# Shaping a minibinder against an Ambispora protein

The target is 1969_t:CDS:1 from Ambispora, and this sequence may be one domain of it: MSHLRPNIQKRPFTENEKRAIISMYLRYGPSWTLIASNLPGRSALMVKNFWYNMDERVRIRVKMSIARLI

Its site is largely helical, mixing arginines with nonpolar side chains. All structures and binding effects described here come from computation, not measurement.

We start from a 93-residue minibinder: MDFEEILIDLILADSSEKIISHLRAYAKDAESFSKNEKEIVNEVIYSLFKEYADELKPYADEIKEIIKESKGSYKDLFPSPRVREIIEEVLDN

The predicted pose of the binder on its target:
Amino acid sequence: MSHLRPNIQKRPFTENEKRAIISMYLRYGPSWTLIASNLPGRSALMVKNFWYNMDERVRIRVKMSIARLI
Amino acid sequence: MDFEEILIDLILADSSEKIISHLRAYAKDAESFSKNEKEIVNEVIYSLFKEYADELKPYADEIKEIIKESKGSYKDLFPSPRVREIIEEVLDN
Repeated sequence: MSHLRPNIQKRPFTENEKRAIISMYLRYGPSWTLIASNLPGRSALMVKNFWYNMDERVRIRVKMSIARLI
Repeated sequence: MDFEEILIDLILADSSEKIISHLRAYAKDAESFSKNEKEIVNEVIYSLFKEYADELKPYADEIKEIIKESKGSYKDLFPSPRVREIIEEVLDN
């Protein structure tokens, strides 16, 4: 995988990337490697850090939604 | 808008104006949602109304209009009694 990650970017997450992370979290939970595999240029650590740097209220709403989906 | 798009919009809402905009989108399209999907959206709406109650009170007339213009009944739009209660608290003040 190291050869396959030449495009890791230290740019802010775009709105589309943020929505994709939330969408995949709703479906898969905190599977950071799986989520990142769908985001070109993003590592599992970057996705995990984004999640925990979000407003706590947003995380709470996501978790409330999962409780009903599962 | 489909269920997931509306759900994510509401999850990310961070102002009364955004909440009202996304509530309007929900009310417009909610007829196409399953009961379970409405219940999920309702949990997020509850959280938003609880957190933004003071900021939403000036929008009481607009919220009433959104509910009145929806194709479903008030209980169809908001099947959760707790959600109806917190909406009504905002509408009464």

Binder helix 1 lies against target R19, I22, S23 and L26 and reaches R61, while helix 3 follows the target from R57 to L69. Each step makes substitutions in the parent, the best binder so far, and is compared with it.

## Along the contact helices

In helix 1, binder L7 grazes target L26 and S65, and D9 forms a salt bridge with target R19. Should you prioritize L7P with D9P? No, predicted binding falls sharply. No reliable bound arrangement emerges, probably because proline lacks the backbone hydrogen bond donor a helix needs.

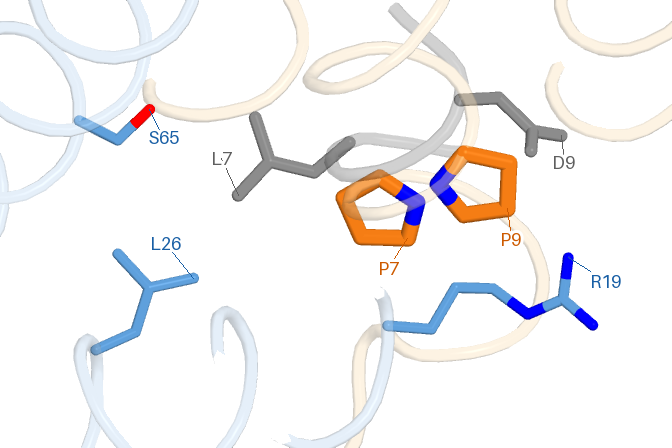
L7P and D9P near target R19, L26 and S65, with old side chains gray, new ones orange and target residues blue. The close-ups each come from a single predicted structure, whose polar contacts are dashed; the discussion ignores those that don't recur across predictions.

Binder L7 lies by target L26 and S65, and N36 in helix 3 brushes target R68. Could L7V with N36T weaken the interaction? Yes, it is predicted to weaken greatly. V7 skims only S65, T36 still brushes R68, and binder S47 leaves target M64. Both new residues branch near the backbone, which may destabilize their helices.

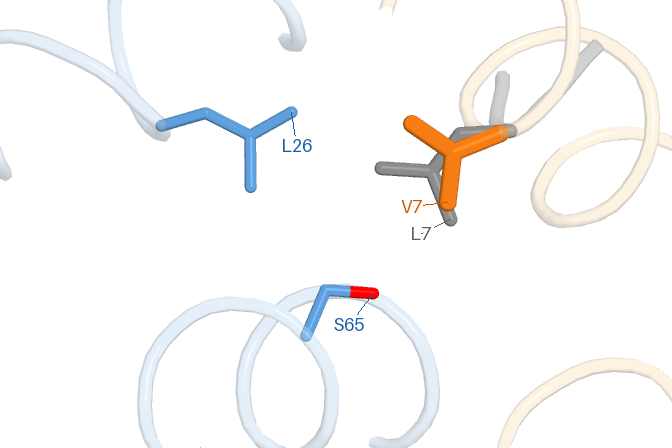
L7V beside target L26 and S65.

Binder E5 has a backbone hydrogen bond with target R19, and E43 rests on target R68. Is binding worse or better with E5D and E43N? Neither, by prediction. D5 adds a salt bridge to R19, while N43 only grazes target M64 and R68, so a gain and a loss may cancel. The parent stays.

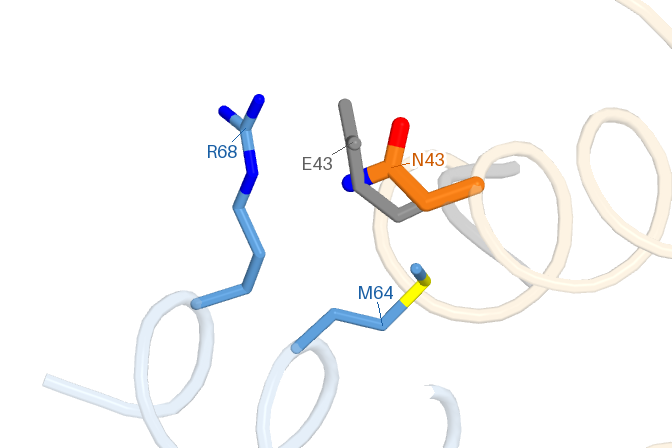
E43N beside target M64 and R68.

## Around target R61 and I22

Binder E4 bonds with target S23 and R27, I11 lies against target R61 and V62, and L48 also meets R61. Would E4D, I11E and L48V tighten or loosen the grip? The modelled grip loosens greatly. V48 keeps R61 and E11 gains a hydrogen bond to target S65, but E11 stops packing against R61 and D4 loses both partners. Shorter reach and a charge in a nonpolar patch are plausible causes.

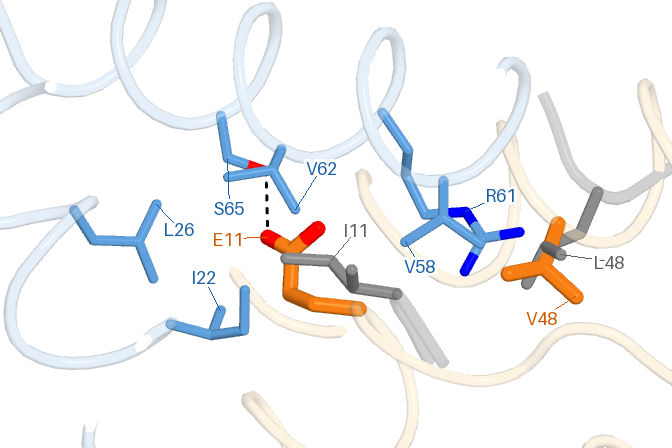
I11E and L48V among target I22, R61, V62 and S65.

In helix 3, binder E39 pairs with target R68, while L48 touches target R61 and E51 pairs with its charge. Could E39M, L48W and E51D cost the binder some grip? Yes, the predicted loss is large. D51 keeps its salt bridge, but M39 cannot form one and W48 hardly meets R61. The lost charge or tryptophan's bulk may be responsible.

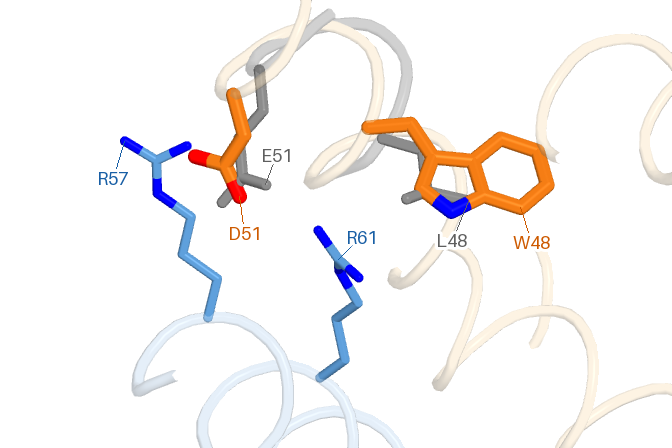
E51D and L48W near target R57 and R61.

Binder L12, in helix 1, touches target I22, and E51 meets target R57 and R61. Should you prioritize L12M with E51D? Yes, predicted binding rises, and this becomes the parent. M12 spreads across target K18, R19 and I22, D51 keeps both partners, and binder S47 gains R61. Flexible methionine may suit the carbon stems of lysine and arginine, though neither substitution is tested alone.

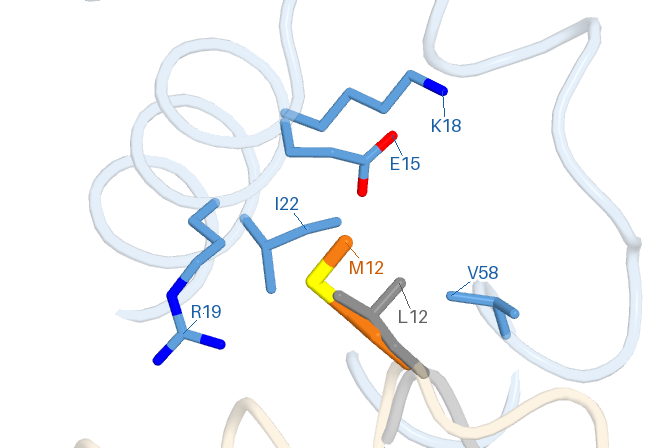
L12M among target K18, R19 and I22.

Binder E5 now only brushes target R19, while D51 holds target R57 and R61. Could E5T with D51P weaken the interaction? Yes, severely, according to the prediction. T5 remains marginal, P51 loses both partners, and binder S47 slips off R61. Proline removes a salt bridge and probably distorts helix 3 too.

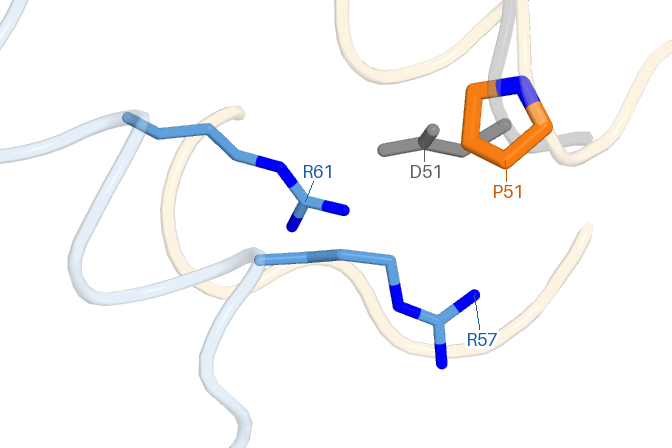
D51P near target R57 and R61.

Binder F3 rests on target L69, while loop residue A13 has a backbone hydrogen bond with target R61, which L48 also touches. Is binding worse or better with F3H, A13G and L48M? Predicted binding is much worse. G13 and M48 preserve their contacts, but H3 loses L69 and binder V44 leaves R61. Lost nonpolar contact and a floppier loop could both contribute.

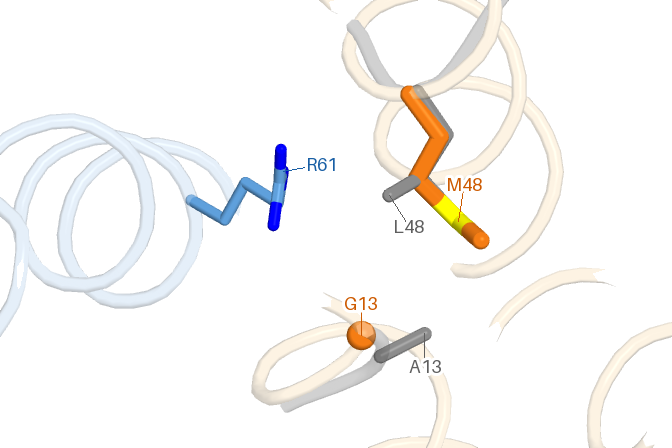
A13G and L48M around target R61.

## The face around target M64 and R68

Binder I11 touches target L26, R61 and V62, while E39 and E43 both form salt bridges with target R68. Would I11L, E39D and E43Q tighten or loosen the grip? They are expected to loosen it. L11 keeps its packing but loses a backbone hydrogen bond with R61, and D39 scarcely reaches R68. Q43 meets target M64 and hydrogen-bonds to R68, apparently too little compensation.

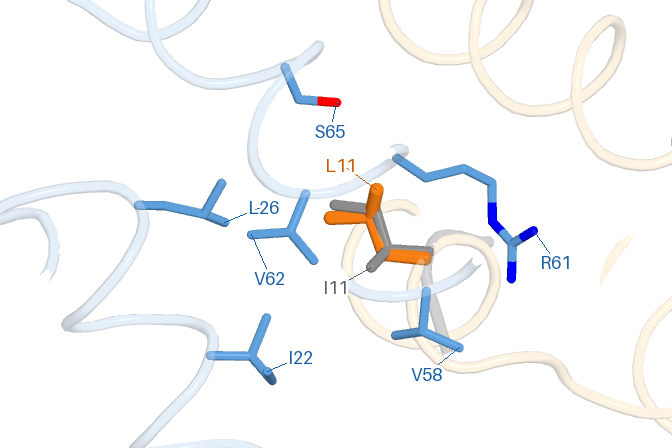
I11L among target L26, R61 and V62.

In helix 3, binder I40 touches target S65, R68 and L69, E43 pairs with R68, and S47 meets target R61 and M64. Could I40A, E43A and S47L cost some grip? No, the predicted grip tightens, and all three pass into the new parent.

A40 keeps S65 and L69, A43 lies against M64 and R68, and L47 adds target I60. Binder L7 and I11 also gain packing. Small alanines may let the helices settle closer while leucine extends the nonpolar surface, but their contributions cannot be separated.

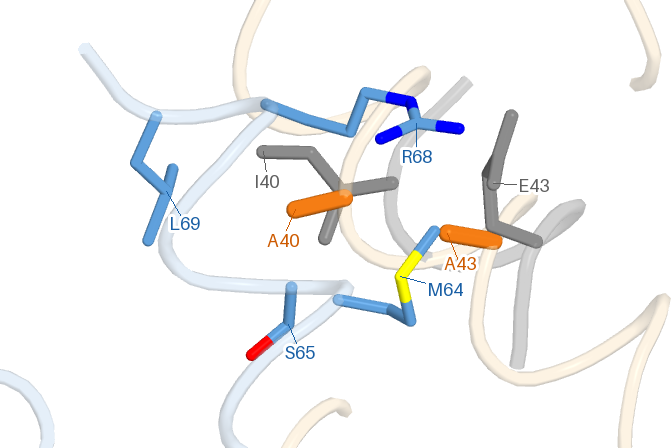
I40A and E43A facing target M64, S65, R68 and L69.

Binder L7 now sits against target L26 and S65, and A43 against target M64 and R68. Should you prioritize L7T with A43H? No, computed binding drops steeply. H43 hydrogen-bonds to R68 and the M64 backbone, and T7 shifts to target L69, but binder F3, I8 and I11 each lose packing. The new polar bonds seem not to repay that loss.

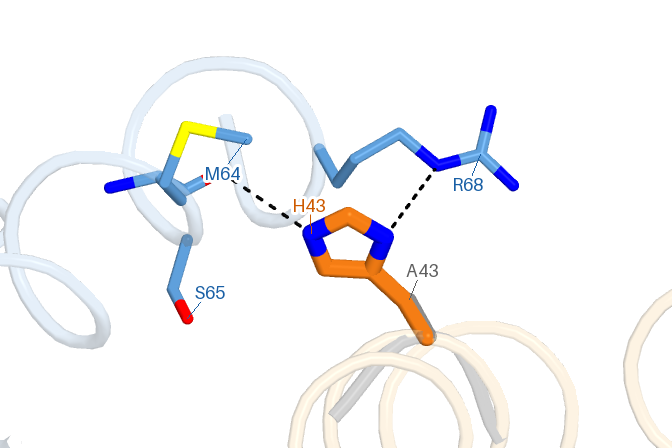
A43H near target M64, S65 and R68, with the old binder laid onto the new pose.

## Helix 1 and the interface edges

Binder E4 hydrogen-bonds to target S23, A13 has its backbone bond with target R61, and E37 grazes target L69. Could E4N, A13M and E37W weaken the interaction? Yes, weaker binding is predicted. All three keep their contacts, which leaves the result unexplained locally. Packing lost by binder F3, L7 and I8 suggests a shift in helix 1.

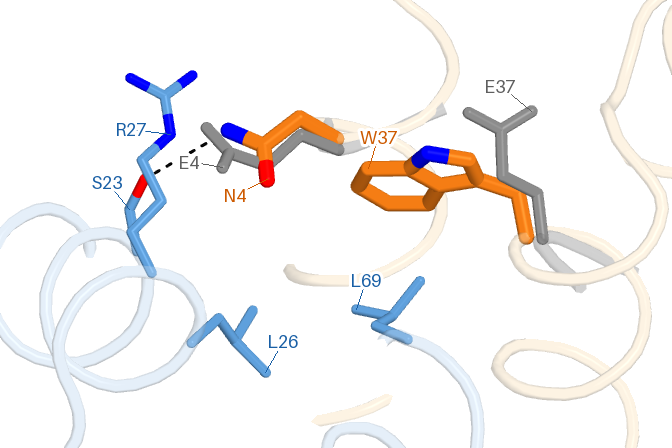
E4N and E37W with target S23, L26, R27 and L69.

Binder L7 contacts target L26 and S65, and D9 pairs with target R19. Is binding worse or better with L7F and D9I? Worse, in the model. F7 lies against target S65, R68 and L69, I9 gives up the salt bridge, and binder I8 and I11 lose L26. The larger ring may pry helix 1 from that patch.

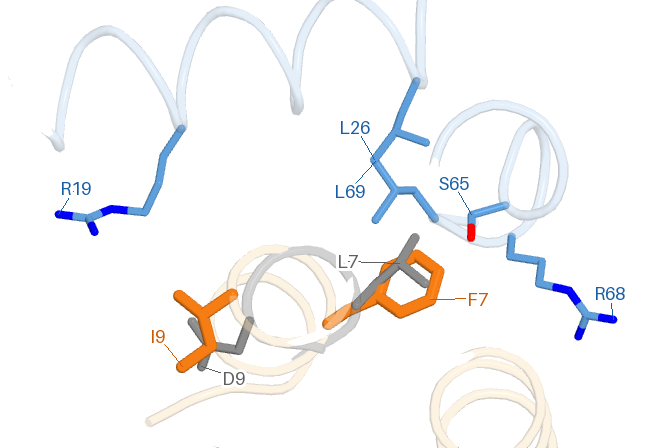
L7F and D9I with target R19, L26, S65, R68 and L69.

Binder I8 nestles among target R19, I22, S23 and L26, L10 skims target R61, and L47 covers target I60, R61 and M64. Would I8V, L10Y and L47K tighten or loosen the grip? The computed grip loosens greatly. V8 loses L26, Y10 stays peripheral, and K47 keeps the same neighbors. Valine may be too short, and lysine's charge may be unwelcome beside R61.

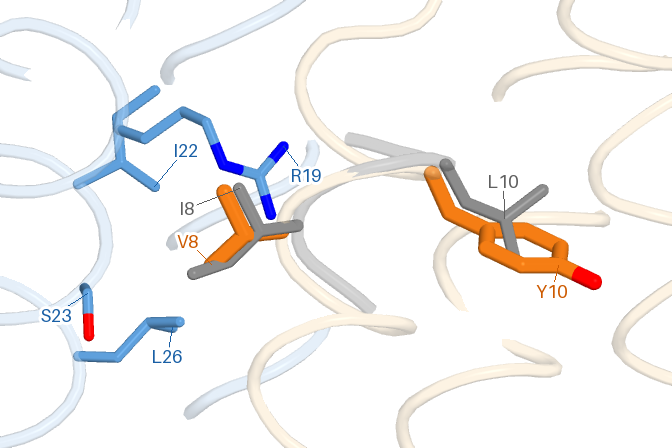
I8V and L10Y with target R19, I22, S23 and L26.

Binder E39 now leans on target R68, while loop residue D76 has no lasting target contact. Could E39L with D76K cost some grip? No, the predicted grip stays about the same, and the parent is kept. L39 also leans on R68 and K76 stays unengaged, suggesting that this parent needs no charge at position 39.

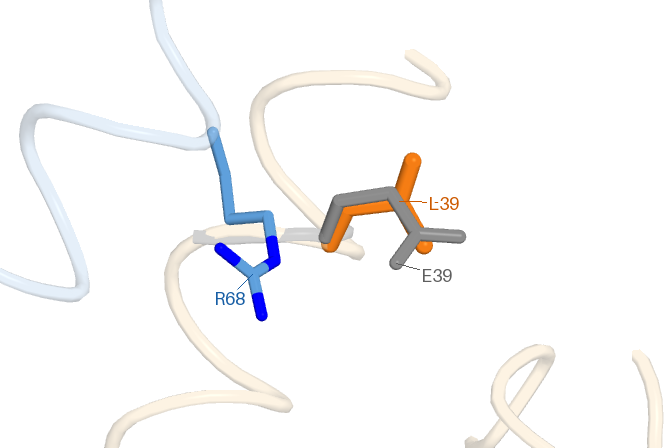
E39L beside target R68.

Binder I8 spans target R19, I22, S23 and L26, D9 pairs with R19, and A43 meets target M64 and R68. Should you prioritize I8E, D9N and A43L? No, predicted binding falls. E8 bonds with R19 and S23 but abandons I22 and L26, and N9 offers R19 only a hydrogen bond. L43 keeps its partners, though binder L47 loses target I60. Polar bonds again seem a poor trade for nonpolar packing.

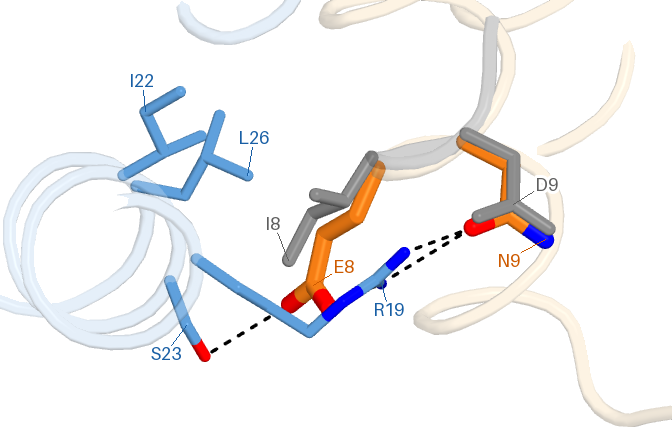
I8E and D9N with target R19, I22, S23 and L26.

## The whole interface

The best design carries L12M, I40A, E43A, S47L and E51D and is predicted to bind far better than the start: MDFEEILIDLIMADSSEKIISHLRAYAKDAESFSKNEKEAVNAVIYLLFKDYADELKPYADEIKEIIKESKGSYKDLFPSPRVREIIEEVLDN

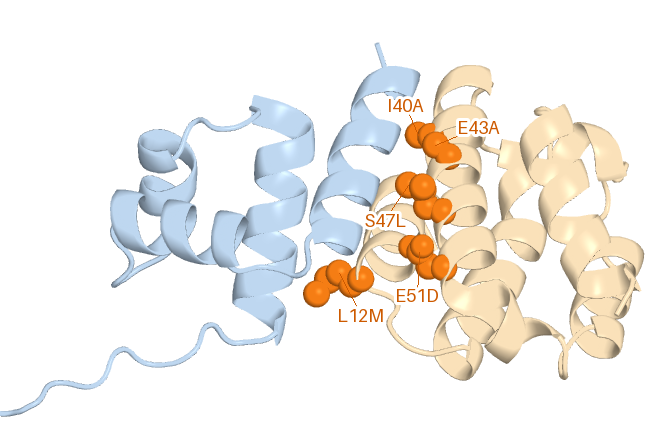
The final complex, with the target pale blue, the binder pale orange and side chains that differ from the start as orange spheres.

Because substitutions come in groups, preferences at single positions remain inferences. On binder helix 1, the predictions favor a nonpolar face of F3, L7, I8, I11 and M12, covering target I22, L26, V62, L69 and nearby arginine stems. On helix 3, they favor small residues at 40 and 43, with leucines at 47 and 48 by target I60, R61 and M64.

They also favor acidic binder residues at 9 and 51, paired with target R19 and R61, while position 39 tolerates leucine. They argue against prolines in the contact helices, shrinking or enlarging L7, and placing charge at 8, 11 or 47, even where a new polar bond is on offer.